# Shaping an antibody around a tryptophan on a bacterial endonuclease

A tryptophan on a helix of a bacterial endonuclease was the landmark of this binding site, with a tyrosine, an arginine and several lysines nearby. The binder was an antibody Fv, made of a heavy-chain and a light-chain variable domain. All structures and binding effects described here were predicted by computation, and none was measured.

Target sequence: MKYWVYALWSESHDKIYVGFTNNLERRLSQHANGESTYTRKFRPWQCFFTEMASTKEEALKKETYYKSGWGRRRLQKELEEWQSGRMRQS

Starting antibody: VH: QVQLVQSGAEVKKPGASVKVSCKASGYTFTSHIIHWVRQAPGQGLEWMGFIEPKDGEIKYNEKFRGKATMTSDTSASTAYMELSSLRSDDTAVYYCARPDIKTPTLDYWGQGTTVTVSS VL: DIVMTQSPSTLSASVGDRVTITCKASQDIKYFLAWYQQKPGKAPKLLISDATSLQSGVPSRFSGSGSGTEFTLTISSLQPDDFATYFCQQNYDESGTFGQGTKLEIK

Backbone model:
């Protein structure tokens, strides 16, 4: 079963949220619709990063990494790259 | 093949400064950060800080703030560490090291640069 | 700041022995722990990342375990090449704090 670690950016609140799921499309919809207690407060969110994991254990390790100081540093760099790509398209 | 080649051994008097170089090859220099680690004679490893060559961001271990200055030259694929106002207790081997992309563990190390400070 | 404490500081053992080195963190560092081997006059060599992940080319007699605040490095059957100093390092925050080291000596 595939799992996904993902990162969301709240542009209006300048926040990054990290989670994991076995159904990325459904989970992103839940966040967008305010169905998650923490993230509903900081809507709207934009997904800028996903990474596949082949087991739940691997997904939990990756989520833990991206919530660490080093992992958050990497996500900030990924966000900057993603933002640059959007600016060039616009 | 990833390689970190450091400058040669230095002997200095107290009060002088020294600049250690760490030339990287075998990978895109700006894709990874460079850590500096010291080891005093007969002692353990001590993390000094890192530099991100892509944007010049630096984090120092507070113990070495004001003592060490880290820089990089992306056109030469080289990281530098300068130690100022040298004292005898700055005598050590100084290593540069590069982490893995997936984890912050240090999987490639320079050969070390011995700095000896004697009166 | 995160403090890493290794025990023992020195360990005497014979070829064929099973040895265990312990590393304790002053706070929960999850799995963000690496083990290094260092021989005199040489740079450290990475053995284990993420507490348990053996690096390519490292003999399978080396293993790591633990999470949170307590971690162990085990050598299941000591070989002559294993007499060295061993360091743990936390990489949970944006620093890289090392333990003080464990010198493994031949008995």
């Amino acid at each position: 079963m595939k799992y996904w670690v993902y990162a969301l950016w709240s542009e209006s609140h300048d926040k990054i949220y990290v989670g994991f799921t076995n159904n990325l499309e459904r989970r992103l919809s839940q966040h967008a619709n305010g169905e998650s207690t923490y993230t509903r407060k900081f809507r709207p969110w934009q997904c800028f990063f996903t990474e596949m994991a082949s087991t739940k254990e691997e997904a939990l390790k990756k989520e833990t990494y991206y919530k660490s100081g080093w992992g958050r540093r990497r996500l900030q760099k990924e966000l900057e790259e993603w933002q640059s790509g959007r600016m060039r398209q616009s | 093949q990833v390689q970190l080649v450091q400058s040669g051994a230095e002997v200095k008097k107290p009060g002088a400064s020294v600049k250690v170089s760490c030339k990287a090859s075998g990978y895109t220099f700006t894709s990874h950060i460079i850590h500096w680690v010291r080891q005093a004679p007969g002692q353990g490893l001590e993390w000094m800080g890192f530099i991100e060559p892509k944007d010049g961001e630096i984090k120092y271990n507070e113990k070495f703030r004001g003592k060490a200055t880290m820089t990089s030259d992306t056109s030469a694929s080289t990281a530098y560490m300068e130690l100022s106002s040298l004292r005898s207790d700055d005598t050590a081997v100084y290593y540069c090291a590069r982490p893995d992309i997936k984890t912050p563990t240090l999987d490639y190390w320079g050969q070390g640069t011995t700095v000896t400070v004697s009166s | 700041d995160i403090v890493m404490t290794q025990s023992p500081s020195t360990l005497s053992a014979s070829v064929g022995d099973r040895v265990t080195i312990t590393c304790k963190a002053s706070q929960d560092i999850k799995y963000f722990l690496a083990w290094y081997q260092q021989k005199p006059g040489k740079a450290p060599k990475l053995l284990i990342s993420d507490a348990t992940s053996l690096q390519s080319g490292v003999p399978s007699r080396f293993s790591g375990s633990g999470s949170g605040t307590e971690f162990t490095l085990t050598i299941s059957s000591l070989q002559p090449d294993d007499f060295a100093t061993y360091f743990c390092q936390q990489n949970y925050d944006e620093s890289g704090t090392f333990g003080q080291g464990t010198k493994l000596e031949i008995k």

Residues are numbered sequentially along each chain, without an antibody numbering scheme.

In the starting model, heavy-chain I33, H35, F50 and P104 surrounded target W70, while acidic residues of CDR-H2 paired with target R73 and K77. The light chain lay along the target from K61 to R73. Each mutant was built from the best design so far, called the reference, and compared with it.

## 1. Heavy-chain I33M and F50Y, light-chain S95F

These three mutations were evaluated together for their effect on binding, and the prediction was unfavorable. Heavy-chain I33 in CDR-H1 and F50 in CDR-H2 had rested against target W70, with F50 also reaching target R73. Light-chain S95 in CDR-L3 had only grazed the tryptophan.

The mutant could not be placed reliably on the target. Extra bulk around a single indole ring may have crowded it, but no one mutation could be blamed.

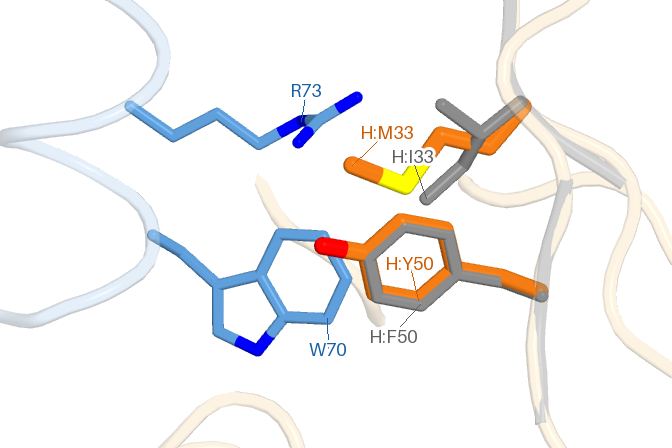
Heavy-chain I33M and F50Y laid onto the reference pose near target W70 and R73, with old side chains in gray, new ones in orange and target residues in blue. Throughout, dashed lines are the polar contacts of just the one model drawn; the description keeps to bonds found in a majority of the models.

## 2. Light-chain F32V, D93Q and E94L

One would expect this mutant to bind more weakly than the reference. Light-chain F32 in CDR-L1 had covered target T64, Y65 and S68. In CDR-L3, D93 had hydrogen-bonded through its backbone to target W70, and E94 had formed a salt bridge with target R73.

No dependable model of the new complex emerged. Valine offers much less surface than phenylalanine, and two negative charges were removed beside a basic site, but these effects could not be separated.

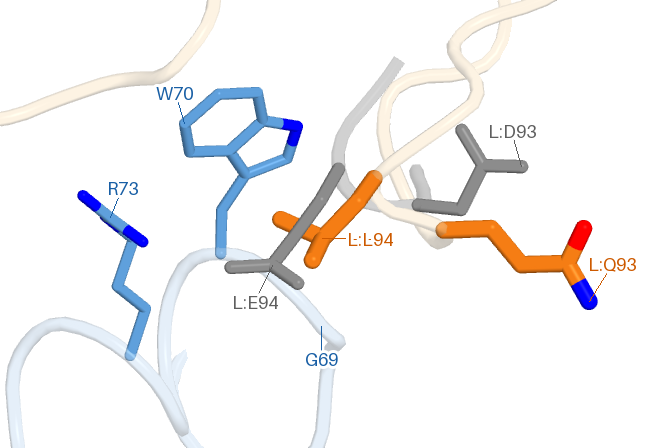
Light-chain E94L and D93Q with target G69, W70 and R73.

## 3. Light-chain F32Y

The predicted affinity of light-chain F32Y fell in the compromised class. The mutation added just a hydroxyl to the ring that had lain against target T64, Y65 and S68. The mutant's contacts were uncertain, but a snug site may have offered that hydroxyl neither room nor a hydrogen-bond partner.

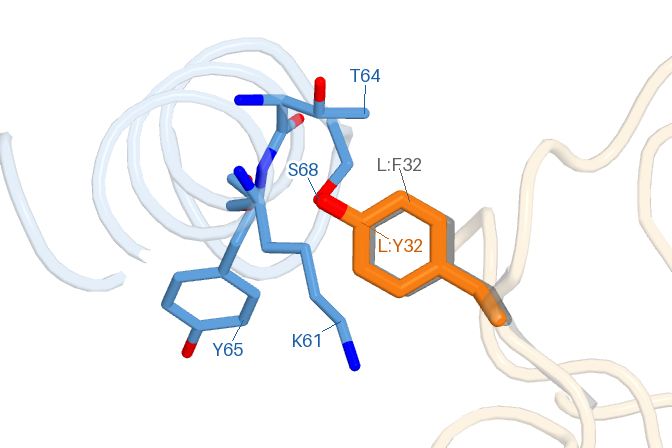
Light-chain F32Y laid onto the reference pose beside target K61, T64, Y65 and S68.

## 4. Light-chain E94S

For the light-chain E94S mutant, predicted affinity declined. The glutamate had both leaned on target R73 and paired with its charge. Serine is neutral and very small, so it plausibly gave up those interactions without supplying anything in their place. Its position in the complex was too uncertain to confirm this.

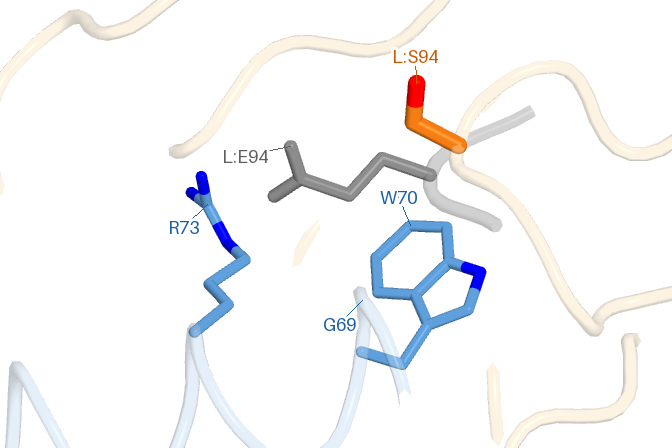
Light-chain E94S laid onto the reference pose near target G69, W70 and R73.

## 5. Heavy-chain F50Y and E52A, light-chain N91Y

Weaker binding was computed for this combination. Heavy-chain F50 had contacted target W70 and R73, heavy-chain E52 had made a salt bridge to that arginine, and light-chain N91 had brushed the tryptophan.

Alanine cannot keep a salt bridge, and the two tyrosines may have been hard to accommodate, although there was no trustworthy pose to inspect. F50Y had now appeared in two unfavorable mutants, but never alone. The starting design remained the reference.

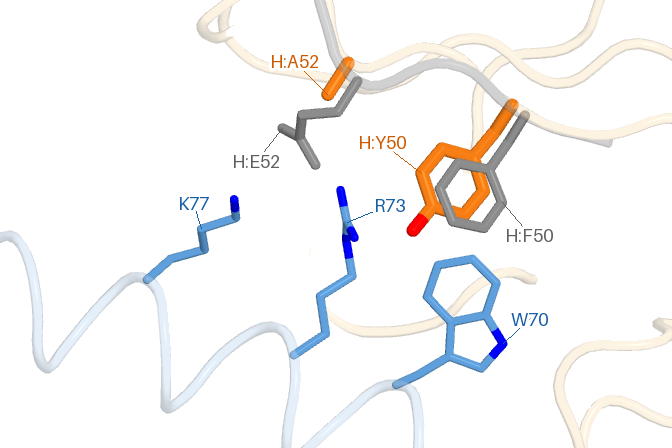
Heavy-chain F50Y and E52A laid onto the reference pose with target W70, R73 and K77.

## 6. Light-chain Y92E

When light-chain Y92E was assessed for binding, the prediction was favorable. This CDR-L3 tyrosine had touched target S68 and shared a backbone-to-backbone hydrogen bond with target G69. Glutamate kept the bond, which requires no particular side chain, and lost the S68 contact in this model.

No new contact explained the gain, though a negative charge may have suited the lysine- and arginine-rich surroundings. The mutant became the reference.

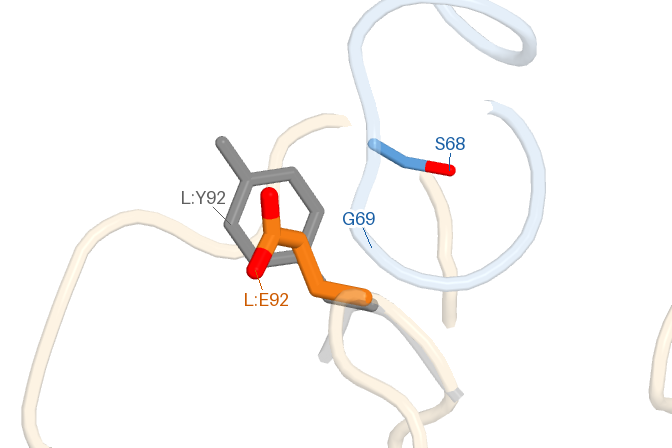
Light-chain Y92E beside target S68 and G69.

## 7. Light-chain E94T

The light-chain E94T mutant was expected to bind more tightly than the reference. Threonine gave up the salt bridge to target R73, yet stayed against that residue and added contact with target W70.

The comparison with serine was instructive. Both mutations removed the charge, but threonine has an extra methyl group on a branched side chain. This suggested that close packing could more than repay the loss of an ion pair here. E94T was carried forward.

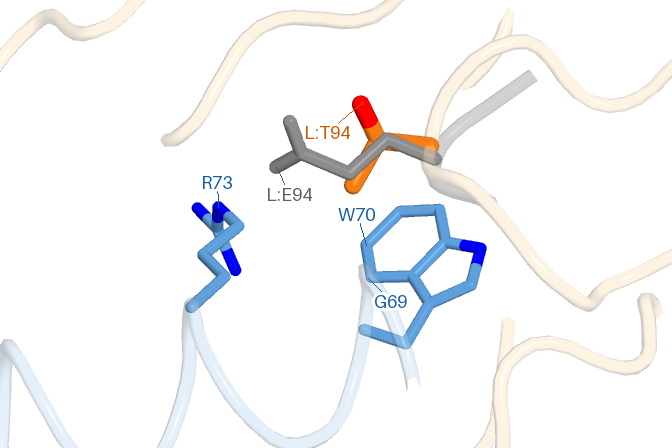
Light-chain E94T with target G69, W70 and R73.

## 8. Light-chain Y31Q

Predicted affinity for light-chain Y31Q was severely compromised. The CDR-L1 tyrosine had lain against target K61 and T64 and hydrogen-bonded to the backbone of K61.

The mutant yielded no convincing bound arrangement. Glutamine can form hydrogen bonds too, but it probably could not replace a rigid ring that both supplied a flat surface and held a hydroxyl at the required distance.

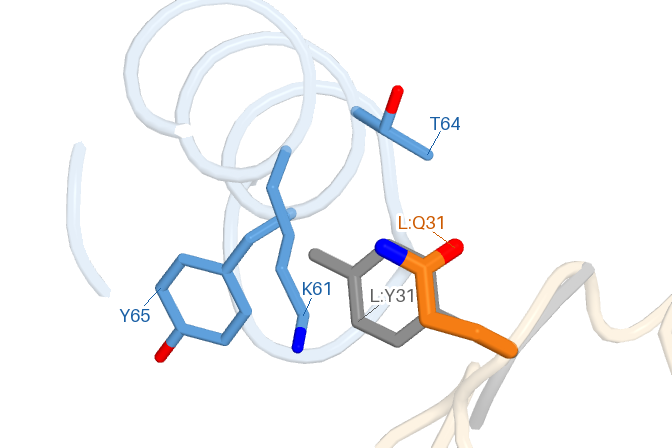
Light-chain Y31Q laid onto the reference pose near target K61, T64 and Y65.

## 9. Heavy-chain I33E and P104H, light-chain G96L

For this triple mutant, modelled affinity improved. Heavy-chain E33 kept the isoleucine's contact with target W70 and added a salt bridge to target R73. In CDR-H3, proline had met only target W70, whereas histidine also lay against target Y65 and hydrogen-bonded to it. Light-chain G96 in CDR-L3 had made no lasting contact, and leucine there brought a hydrophobic side chain up to the tryptophan.

Each mutation added an interaction, so the credit could not be assigned from this mutant. All three entered the reference.

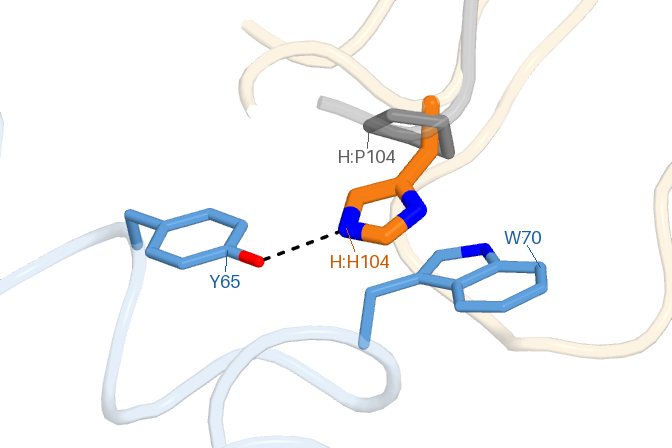
Heavy-chain P104H with target Y65 and W70.

## 10. Heavy-chain F50P, E52D and H104G

Far weaker binding was computed for these mutations. Heavy-chain F50 had contacted target W70 and R73, heavy-chain E52 had paired with the arginine, and heavy-chain H104 had spanned target Y65 and W70.

The new contacts could not be established. Proline removed an aromatic face and may have distorted the backbone, aspartate shortened the acid's reach, and glycine removed the histidine ring altogether. Any of these could have contributed.

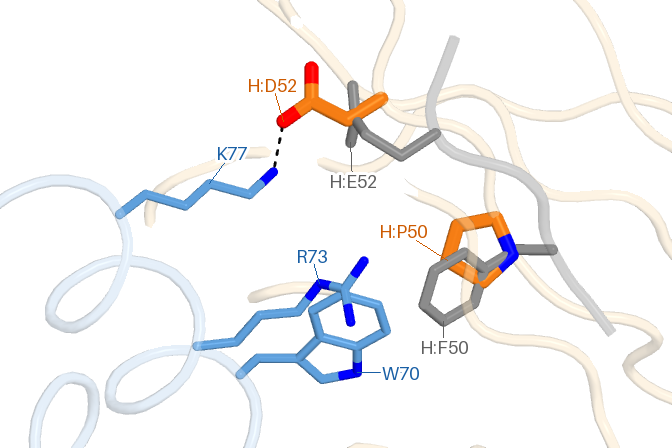
Heavy-chain F50P and E52D with target W70, R73 and K77.

## 11. Heavy-chain K102Q

Heavy-chain K102Q was evaluated, and its predicted effect on binding was neutral. Lysine and glutamine at this CDR-H3 position both merely skimmed target Y65. Removing a positive charge might seem useful against a basic site, but this side chain was apparently too peripheral to matter. The reference kept its lysine.

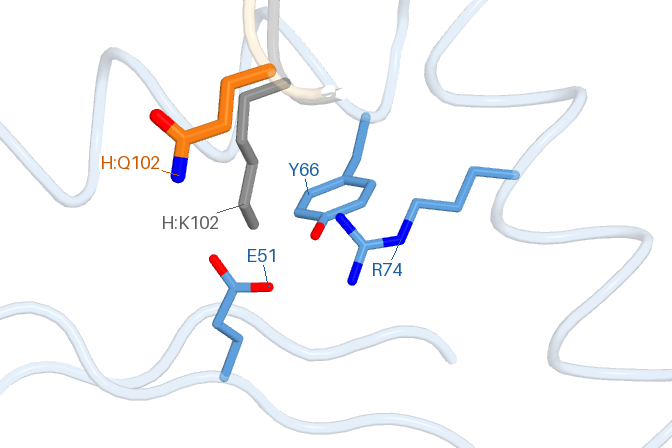
Heavy-chain K102Q with target E51, Y66 and R74.

## 12. Light-chain K30E

One would expect light-chain K30E to bind about as tightly as the reference. Both residues at this CDR-L1 position rested on target T64, and neither formed a salt bridge. The contact probably relied on the hydrocarbon stem they share, which would explain the indifference to charge. The mutation was not retained.

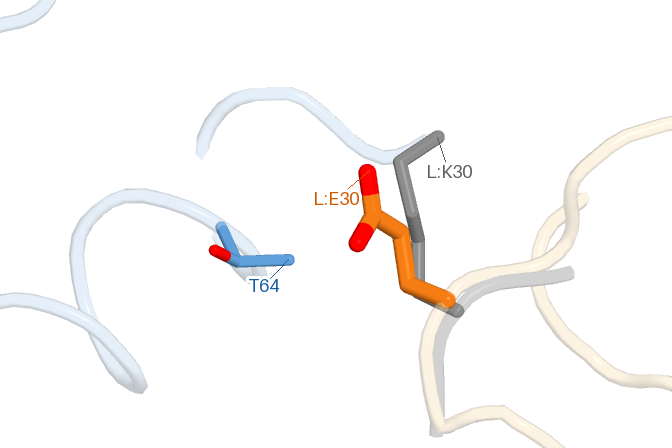
Light-chain K30E beside target T64.

## 13. Heavy-chain E33I

The predicted affinity of heavy-chain E33I fell in the improved class. Restoring the original isoleucine preserved contact with target W70 and sacrificed the salt bridge to target R73. Meanwhile, heavy-chain E52 gained a salt bridge to target K77.

A nonpolar side chain likely suited the indole better than a carboxylate, which is costly to shield from water. The result also implied that the gain in mutant 9 came from heavy-chain P104H, light-chain G96L or both. This mutant became the reference.

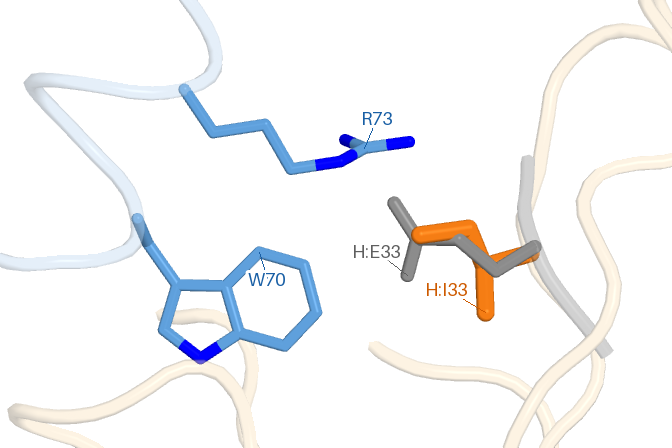
Heavy-chain E33I with target W70 and R73.

## 14. Light-chain T94W

For the light-chain T94W mutant, computed affinity dropped. In the reference, threonine had nestled against target G69, W70 and R73, whereas the new tryptophan touched only W70. Together with the serine result, this suggested a preferred size: enough side chain to fill the space, but not so much that it could no longer sit inside. Threonine stayed.

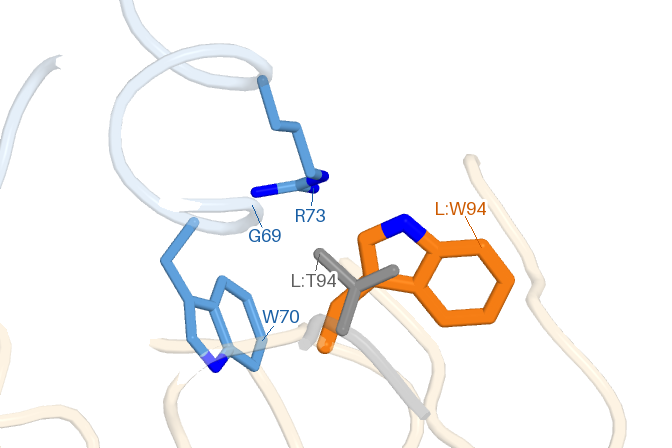
Light-chain T94W with target G69, W70 and R73.

## 15. Light-chain S53D

Essentially unaltered binding was computed for light-chain S53D. The CDR-L2 serine had no persistent contact with the target, while aspartate formed a salt bridge to target K61. An ion pair at the edge of an interface competes with water, which may be why it brought no clear benefit. The reference was unchanged.

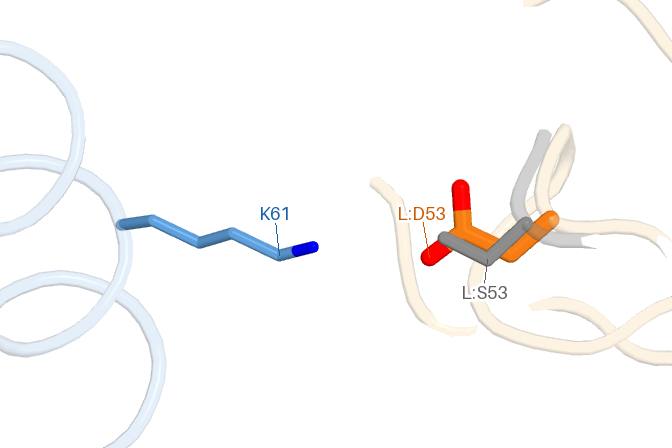
Light-chain S53D beside target K61.

## The resulting design and what the target wants

The best design was mutant 13, which was predicted to bind far better than the start. It carried heavy-chain P104H and light-chain Y92E, E94T and G96L, and its interface was modelled with confidence.

Final antibody: VH: QVQLVQSGAEVKKPGASVKVSCKASGYTFTSHIIHWVRQAPGQGLEWMGFIEPKDGEIKYNEKFRGKATMTSDTSASTAYMELSSLRSDDTAVYYCARPDIKTHTLDYWGQGTTVTVSS VL: DIVMTQSPSTLSASVGDRVTITCKASQDIKYFLAWYQQKPGKAPKLLISDATSLQSGVPSRFSGSGSGTEFTLTISSLQPDDFATYFCQQNEDTSLTFGQGTKLEIK

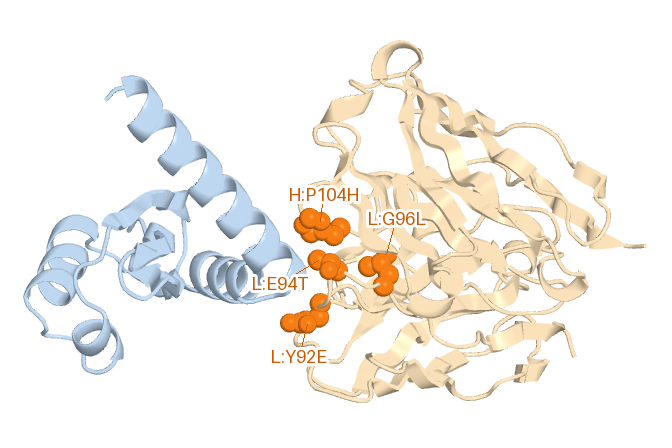
The whole final complex, with the target in pale blue, the antibody in pale orange and side chains that differ from the start as orange spheres.

The predictions favored a close, largely nonpolar enclosure for target W70, built from heavy-chain I33, H35, F50 and H104 and light-chain T94 and L96. Isoleucine was preferred to glutamate at heavy-chain position 33, and compact, branched threonine did best of the residues tried at light-chain position 94. Histidine at heavy-chain position 104 also offered a hydrogen bond to target Y65.

Around that core, the models favored light-chain Y31 and F32 as aromatic surfaces against target K61, T64, Y65 and S68. The backbone of light-chain residues 91 to 93 hydrogen-bonded to target G69 and W70, with glutamate preferred to tyrosine at position 92. Acidic heavy-chain E52, D55 and E57 met the charges of target R73 and K77.

The predictions argued against replacing the light-chain Y31 ring with glutamine, adding a hydroxyl to light-chain F32, making light-chain position 94 very small or very large, or stripping several heavy-chain contacts at once. They also gave little reason to chase salt bridges for their own sake: an extra one at the rim changed little, and beside the tryptophan, a well-fitting neutral side chain twice did better than a charged one.